# Reading a nanobody interface on a DUF3791 protein

A tyrosine on one helix of this target offers a binder a broad aromatic ring, with greasy and acidic side chains close by. The target is a bacterial DUF3791 domain-containing protein, possibly just one domain of it, and the binder is a nanobody. Every structure and binding verdict here comes from computation rather than experiment.

Target sequence: MKTTKPDYGLNEIEFAIFCIENIATSLNKDSVETYDILKTTGILDEYILPCYDVLHTQGKDYIINDIIELMKRKGVEERSDKV

Starting nanobody: QVQLVETGGGLVQAGGSLRLSCAASGNNFRILVMGWYRQAPGKQRELVAAILRRGSTYYADSVQGRFTISRDNAKNAVYLQMNSLTPEDTAVYFCNALILDEDGGGPLSHYWGQGTQVTVSS

Backbone model:
């Protein structure tokens, strides 16, 4: 398949940008660094974009905090818990 | 890997009820999102209901108040209670899950069931 898979529209991409910018603000990180983390962990491509239909209907604080928690878990899960 | 097994579809009279079940089986996984989509003949697939890992739910406007999604974490299962069914609810219903490998080495992955037919006769 030569197109993006899945096939995302402007609404999904704008939602992704909204998430990246709000997460960056919440974590006091720049947006490029935040994007790189979300991309590397798979959260952007496997959660934020594909689940737009569910996620965009939830409150801002809920979604931003949910993604931040997933970022922490994904990093810890990849390297095994040290705590 | 993870497999989703859907049950509970069938034929029902308008005004009736059905309960769909979707169980995820496999090793070393955690479910982040589970939900139900449906596709009627000649229509695009639409999201019906979903439940997030922290318990928040979503319902399409067309089913709000009639359908209830619930989860049993011990069984890795999600259920869709469908009440007050109408012929417009006739569709193939698909379970979907976003899954994290507990080992932390694998990617986040989406899984789909094969679908279960729900037919509501007038």
């Amino acid at each position: 398949m030569k197109t993006t898979k899945p096939d995302y529209g402007l609404n999904e991409i704008e939602f992704a940008i909204f998430c990246i910018e709000n997460i960056a603000t919440s974590l006091n990180k720049d947006s490029v660094e935040t994007y790189d983390i979300l991309k590397t962990t798979g959260i952007l491509d496997e959660y934020i974009l594909p689940c737009y239909d569910v996620l965009h209907t939830q409150g801002k604080d809920y979604i931003i905090n949910d993604i931040i928690e997933l970022m922490k878990r994904k990093g810890v899960e990849e390297r095994s818990d040290k705590v | 890997q993870v497999q989703l097994v859907e049950t509970g579809g069938g034929l029902v009279q308008a005004g009736g009820s059905l309960r769909l079940s979707c169980a995820a089986s496999g090793n070393n996984f955690r479910i982040l999102v589970m939900g139900w989509y449906r596709q009627a003949p000649g229509k695009q697939r639409e999201l019906v209901a979903a439940i997030l890992r922290r318990g928040s739910t979503y319902y399409a406007d067309s089913v709000q108040g009639r359908f209830t999604i619930s989860r049993d974490n011990a069984k890795n299962a999600v259920y869709l209670q469908m009440n007050s069914l109408t012929p417009e609810d006739t569709a193939v219903y698909f379970c979907n899950a976003l899954i994290l490998d507990e080992d932390g080495g694998g990617p986040l992955s989406h899984y789909w069931g094969q679908g279960t037919q729900v037919t509501v006769s007038s």

Numbering is sequential along each chain, without any antibody scheme. Swaps are always in the binder, and each mutant is built on and compared with the best design so far.

## CDR loops against the target's helices

Is R53L/G104R/L108E predicted to bind better, worse or equivalently? Worse. In the starting binder, R53 forms salt bridges with target D66 and E69, G104 grazes target K74, and L108 rests on target I43 and E46. The mutant has no reliable placement, so its contacts are unknown. A glutamate beside the acidic E46 may be unwelcome, but no swap is tested alone.

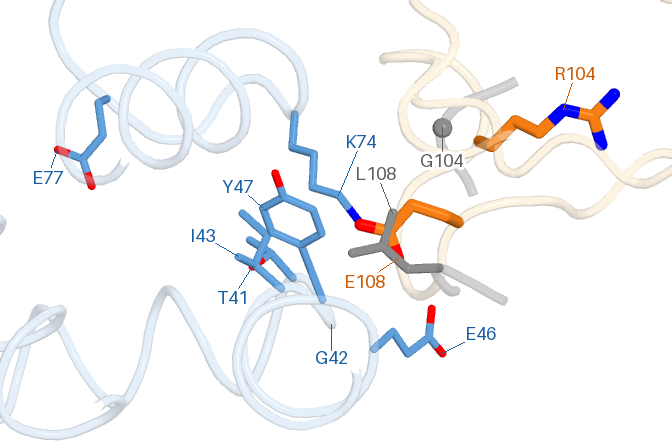
L108E and G104R near target I43, E46 and K74, with old side chains gray, new ones orange and target residues blue. Dashes in these pictures mark polar contacts in a single prediction; the text goes by what most predictions agree on, which may be fewer bonds.

What verdict would you give L52F/R54E? Unfavourable; predicted binding goes down. Binder L52 lies against target V54, Q58 and Y62, while R54 leans on Y62 and pairs with target E69. The mutant's position is uncertain. Phenylalanine could crowd the leucine's space, and glutamate could be repelled by E69.

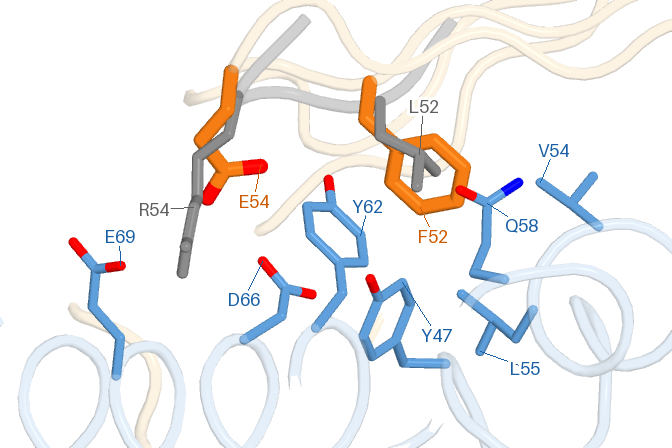
L52F and R54E, laid onto the earlier design's pose, near target V54, Q58, Y62 and E69.

Is binding diminished in the E102Y mutant? Yes, it is predicted to be. Binder E102, in CDR3, has no consistent target partner here, and the mutant cannot be placed with confidence. The contacts do not explain the drop.

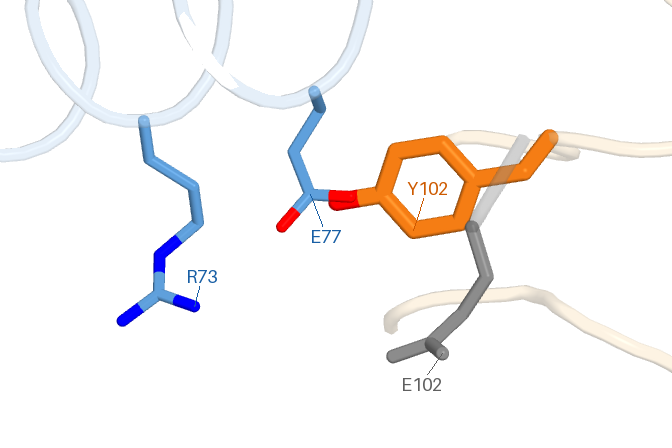
E102Y, laid onto the earlier design's pose, near target R73 and E77.

Can L32V/T57I/L98K out-bind the best design so far? No, it is expected to fall short. Binder L32 touches target L70, binder T57 skims target Q58, and L98 lies on target E46 and Y47. No dependable complex emerges. Valine's shorter reach or a charge against the Y47 ring might be responsible, but their effects cannot be separated.

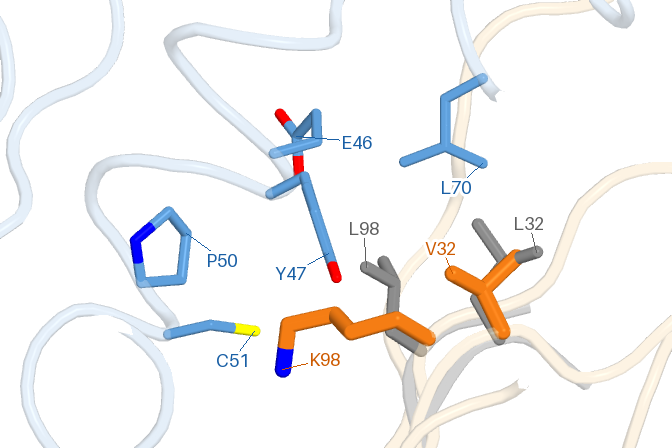
L98K and L32V near target E46, Y47 and L70.

How does L32P/S56A/H110Y compare: better, worse or equivalent? Worse, by prediction. Besides L32's contact with target L70, the swaps put at risk hydrogen bonds from binder S56 to target Q58 and from H110 to the backbone of target E46. The mutant's docking is unresolved. Proline restricts the backbone, alanine lacks a hydroxyl and tyrosine outsizes histidine, so any could contribute.

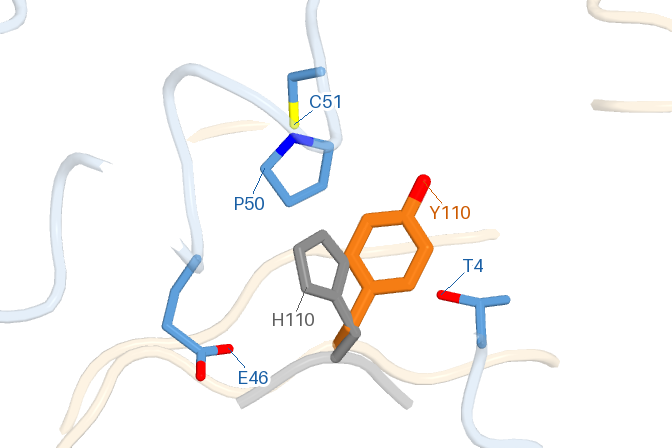
H110Y near target E46, P50 and C51.

## The acidic helix and the E46 edge

What is your verdict on R53F? Neutral; predicted binding is flat. Binder R53's salt bridges to target D66 and E69 disappear, as does its hydrogen bond to the D66 backbone. Phenylalanine finds no lasting partner, while binder G104 gains a backbone hydrogen bond to target K74. The bridges may be worth little, as is common near water, or the new bond may compensate. R53 stays.

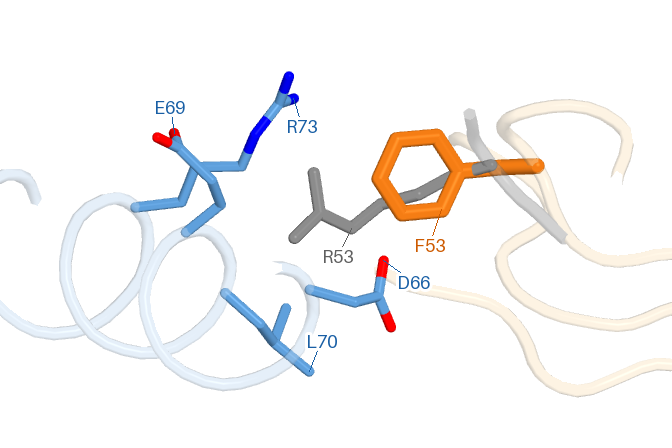
R53F near target D66, E69 and L70.

Does R54A diminish binding? No, predicted binding is about the same. Alanine gives up the salt bridge to target E69 but still touches target Y62, suggesting that the charge is dispensable here. With no gain, the swap is left behind.

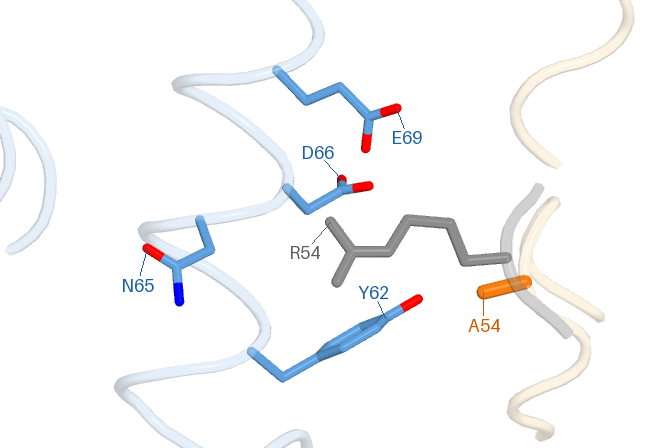
R54A near target Y62, D66 and E69.

Can H110K beat the best design so far? No, it is computed to bind less well. Binder H110 sits against target E46 and P50 and hydrogen-bonds to the E46 backbone. With lysine, the complex is poorly defined. A positive charge looks attractive near a glutamate, but a flexible chain probably cannot reproduce the fit of the compact ring.

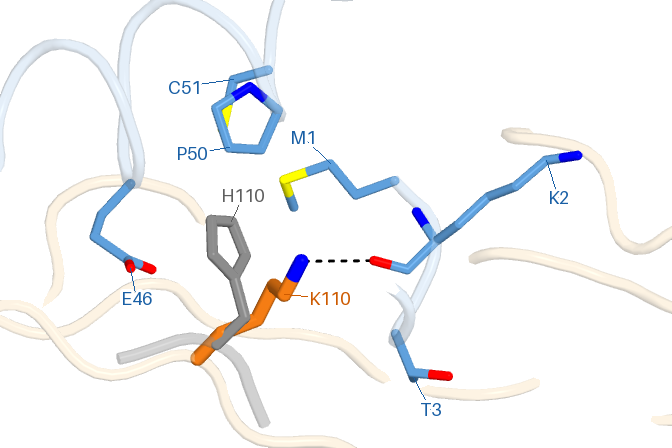
H110K near target E46, P50 and C51.

Evaluate R53T/R54F/L108M: better binder, worse binder or equivalent? A worse binder, as modelled. Both CDR2 arginines go, removing their pairing with target D66 and E69, and a flexible methionine replaces the leucine on target I43 and E46. The mutant has no trustworthy pose. Losing both charges together may cost more than losing either, though the methionine could equally be responsible.

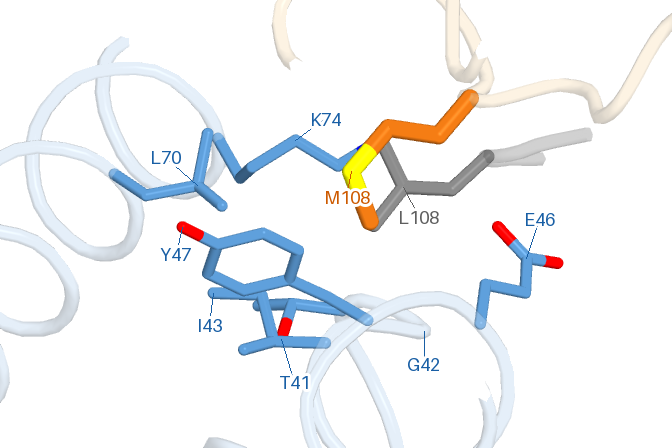
L108M near target I43, E46 and Y47.

What verdict does H110R earn? Unfavourable; expected binding drops. Arginine can donate hydrogen bonds, yet no convincing arrangement replaces histidine's hold on target E46 and P50. Together with H110K, this suggests that a long, positively charged side chain suits this edge poorly.

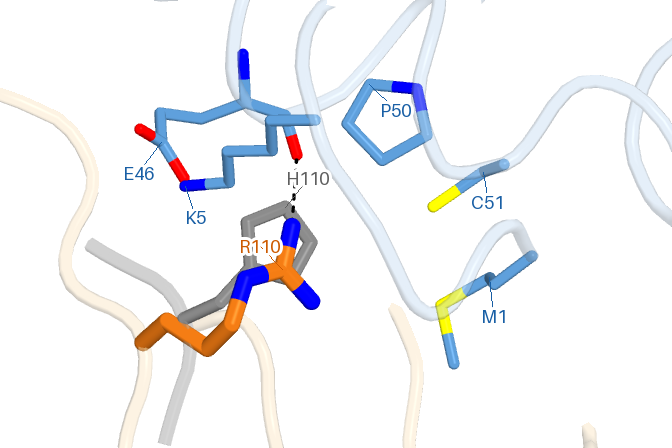
H110R near target E46, P50 and C51.

Is binding weakened in L32M/G106S/L108V? Yes, the prediction is weaker. Binder L32 and L108 supply nonpolar contact with target L70 and I43 respectively, and G106 hydrogen-bonds through its backbone to target K74. Where the mutant sits is unclear. Serine may disfavour a bend that glycine allows, or the reshaped nonpolar side chains may fit less well.

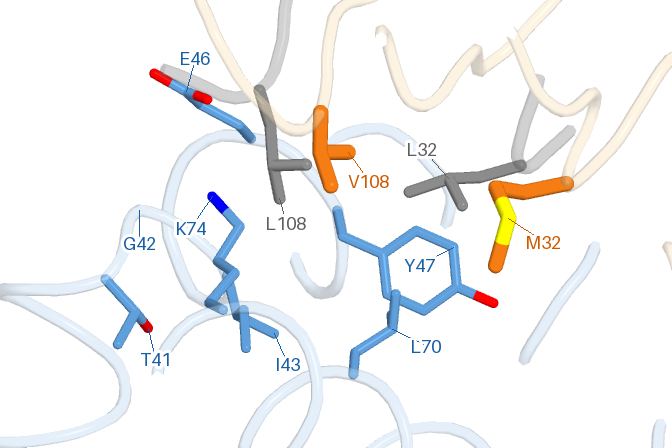
L108V and L32M near target I43, Y47 and L70.

## Around target Q58 and Y47

Can S56G out-bind the best design so far? Yes, it is predicted to. Binder S56 hydrogen-bonds to target Q58 and lies against Y62, whereas glycine only brushes target V54 and Q58. Lost contacts do not explain a gain, but glycine's backbone freedom may let the CDR2 turn settle more comfortably. S56G is carried forward.

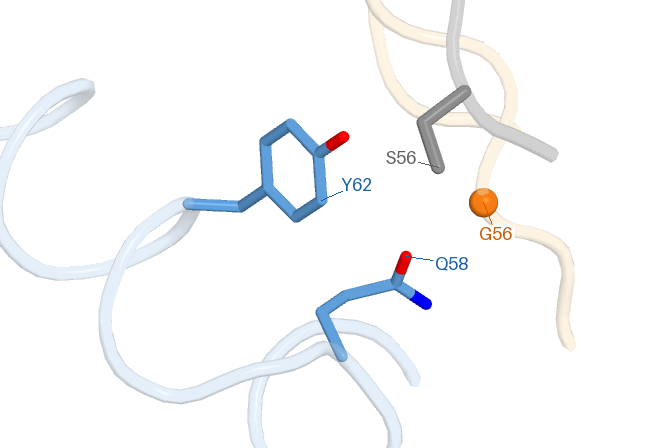
S56G near target Q58 and Y62.

Is V33I/L108I better, worse or equivalent? Better, in the prediction. Binder I33 keeps valine's contacts with target Y47 and C51 but drops target M1. At binder position 108, the contacts shift from target I43 and E46 to L70 and K74, with a backbone hydrogen bond to E46.

Elsewhere, binder L32 reaches Y47 and R54 gains a backbone bond to target Y62. Binder H110 loses its bond to E46, L98 leaves E46, and L52 leaves target L55. These modest changes of shape seem to reseat the interface, and both swaps are kept, with neither credited alone.

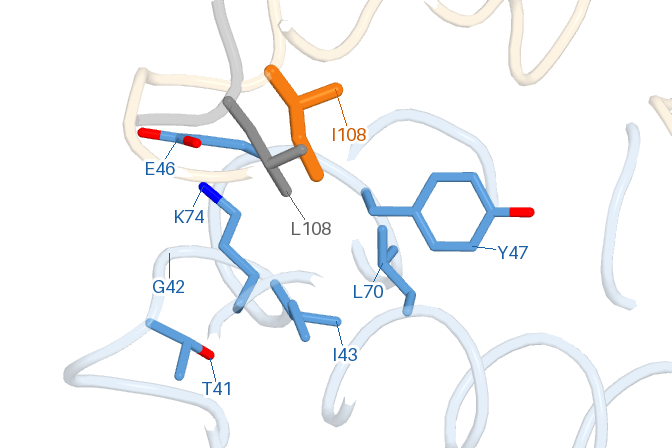
L108I near target I43, E46, L70 and K74.

What verdict would you give L52I/T57D/P107I? Strongly unfavourable; predicted binding falls a long way. Beforehand, binder L52 fits against target V54, Q58 and Y62, binder T57 makes a backbone hydrogen bond to Q58, and P107 lightly meets target E46 and K74. The mutant yields no credible pose. Isoleucine's branching at 52, a new charge at 57 or the loss of proline's rigidity could each disturb a loop.

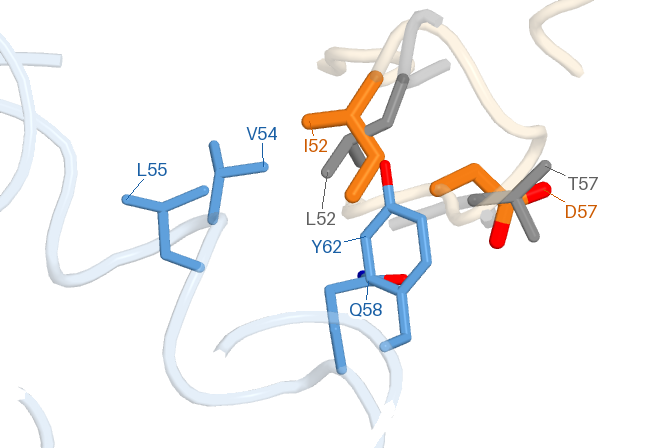
L52I and T57D near target V54, Q58 and Y62.

## From the R73 flank to the nonpolar centre

Is binding diminished in R30Y/R54F/P107R? No; it is predicted to be enhanced. Binder Y30 stays against target R73 without arginine's like-charge repulsion. F54 gives up the salt bridge to target E69, keeps the backbone bond to Y62, and spreads across Y62, D66 and E69. Binder R107 forms a salt bridge with target E46, while I108 trades contact with target L70 and K74 for E46.

Each change is chemically plausible, but the gain belongs to the set, and all three are kept. R54F also appeared in an earlier, weaker mutant, which shows how little a combination reveals about one member.

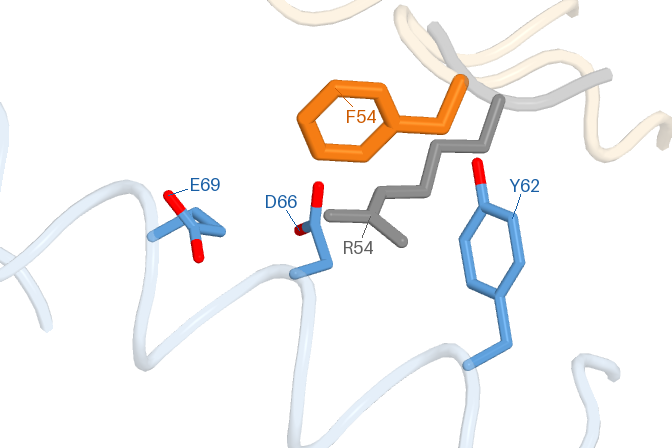
R54F near target Y62, D66 and E69.

Can L98N outdo the best design so far? Yes, its computed binding is stronger. Binder L98 touches target Y47, whereas asparagine touches target C51. Binder I33 now reaches target V54 and L55, and the binder's framework L47 meets V54, although binder Y58 leaves V54 and H110 leaves target M1. A slightly smaller, polar residue may let its neighbours close in on the nonpolar patch. L98N is retained.

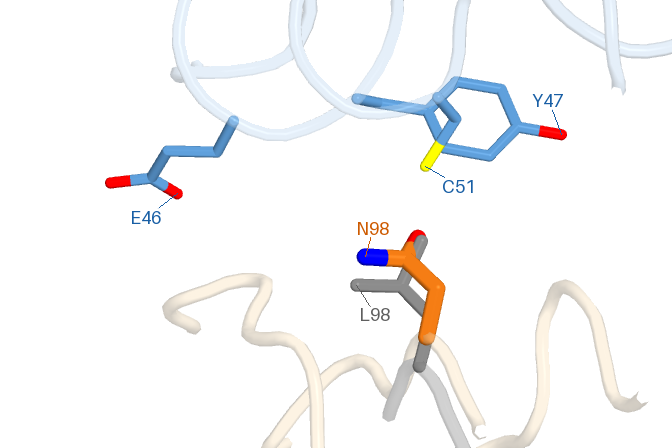
L98N near target E46, Y47 and C51.

Evaluate L52Y: better, worse or equivalent? Much worse, as predicted binding goes. Tyrosine keeps leucine's contacts with target V54 and Q58 but loses Y62. Binder F54 loses its backbone bond to Y62 and its contact with target E69, and I33 lets go of target L55. New contacts from binder N98 to the target's E46 backbone and from I108 to target I43 do not compensate. The bulky ring probably levers CDR2 away from the helix.

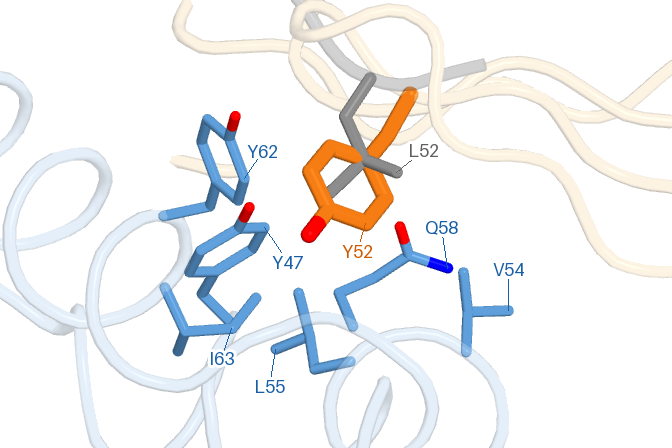
L52Y near target V54, L55, Q58 and Y62.

What is the verdict on E102Y in this background? Neutral; predicted binding is level, and E102 stays. Here binder E102 has a salt bridge to target R73, which tyrosine replaces with a hydrogen bond. Binder Y30 also bonds to R73, but R53 comes close to that like charge and R107 loses its bridge to target E46. Gains and losses seem to cancel. The same swap lowered predicted binding in the starting design, so its effect depends on context.

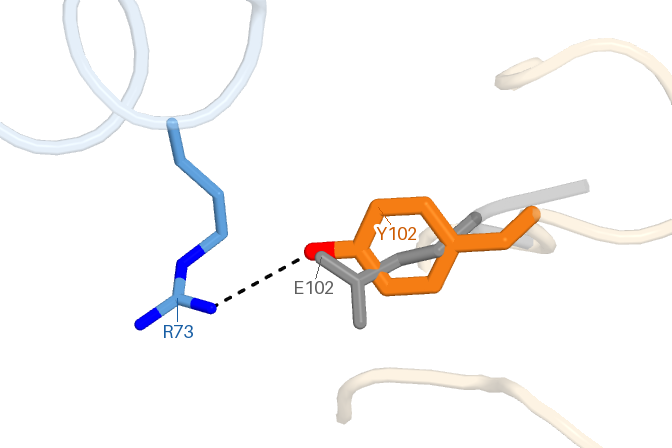
E102Y near target R73.

## What the target wants

The best design overall carries R30Y/V33I/R54F/S56G/L98N/P107R/L108I. It is predicted to bind far better than the start, with a confidently modelled interface.

Final nanobody: QVQLVETGGGLVQAGGSLRLSCAASGNNFYILIMGWYRQAPGKQRELVAAILRFGGTYYADSVQGRFTISRDNAKNAVYLQMNSLTPEDTAVYFCNANILDEDGGGRISHYWGQGTQVTVSS

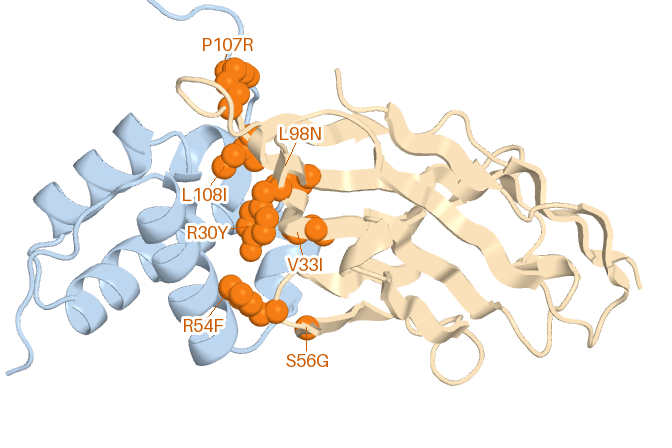
The whole final complex, with the target pale blue, the binder pale orange and side chains that differ from the start as orange spheres.

The predictions favour well-fitted aliphatic side chains over the target's nonpolar centre of Y47, C51, V54, L55 and L70. Binder L32, I33 and I108 cover it, helped by framework L47 and A50, while asparagine does better than leucine at binder 98.

At target Q58 and Y62, they favour leucine at binder 52 and a close-lying CDR2 turn with glycine at 56. Binder F54, G55 and G56 make backbone hydrogen bonds to Y62, and binder T57 makes one to Q58.

Around the rim, the favoured design pairs binder R53 with target D66, E102 with R73 and R107 with E46, sets a neutral Y30 against R73, and bonds the G106 backbone to K74. Salt bridges are not all needed, since either CDR2 arginine could be replaced singly in the starting design with little predicted change.

The predictions argue most clearly against tyrosine at binder 52 and lysine or arginine at 110. Other replacements at 52, and those at 32 and 106, lost only in combinations, so they call for caution without being individually ruled out.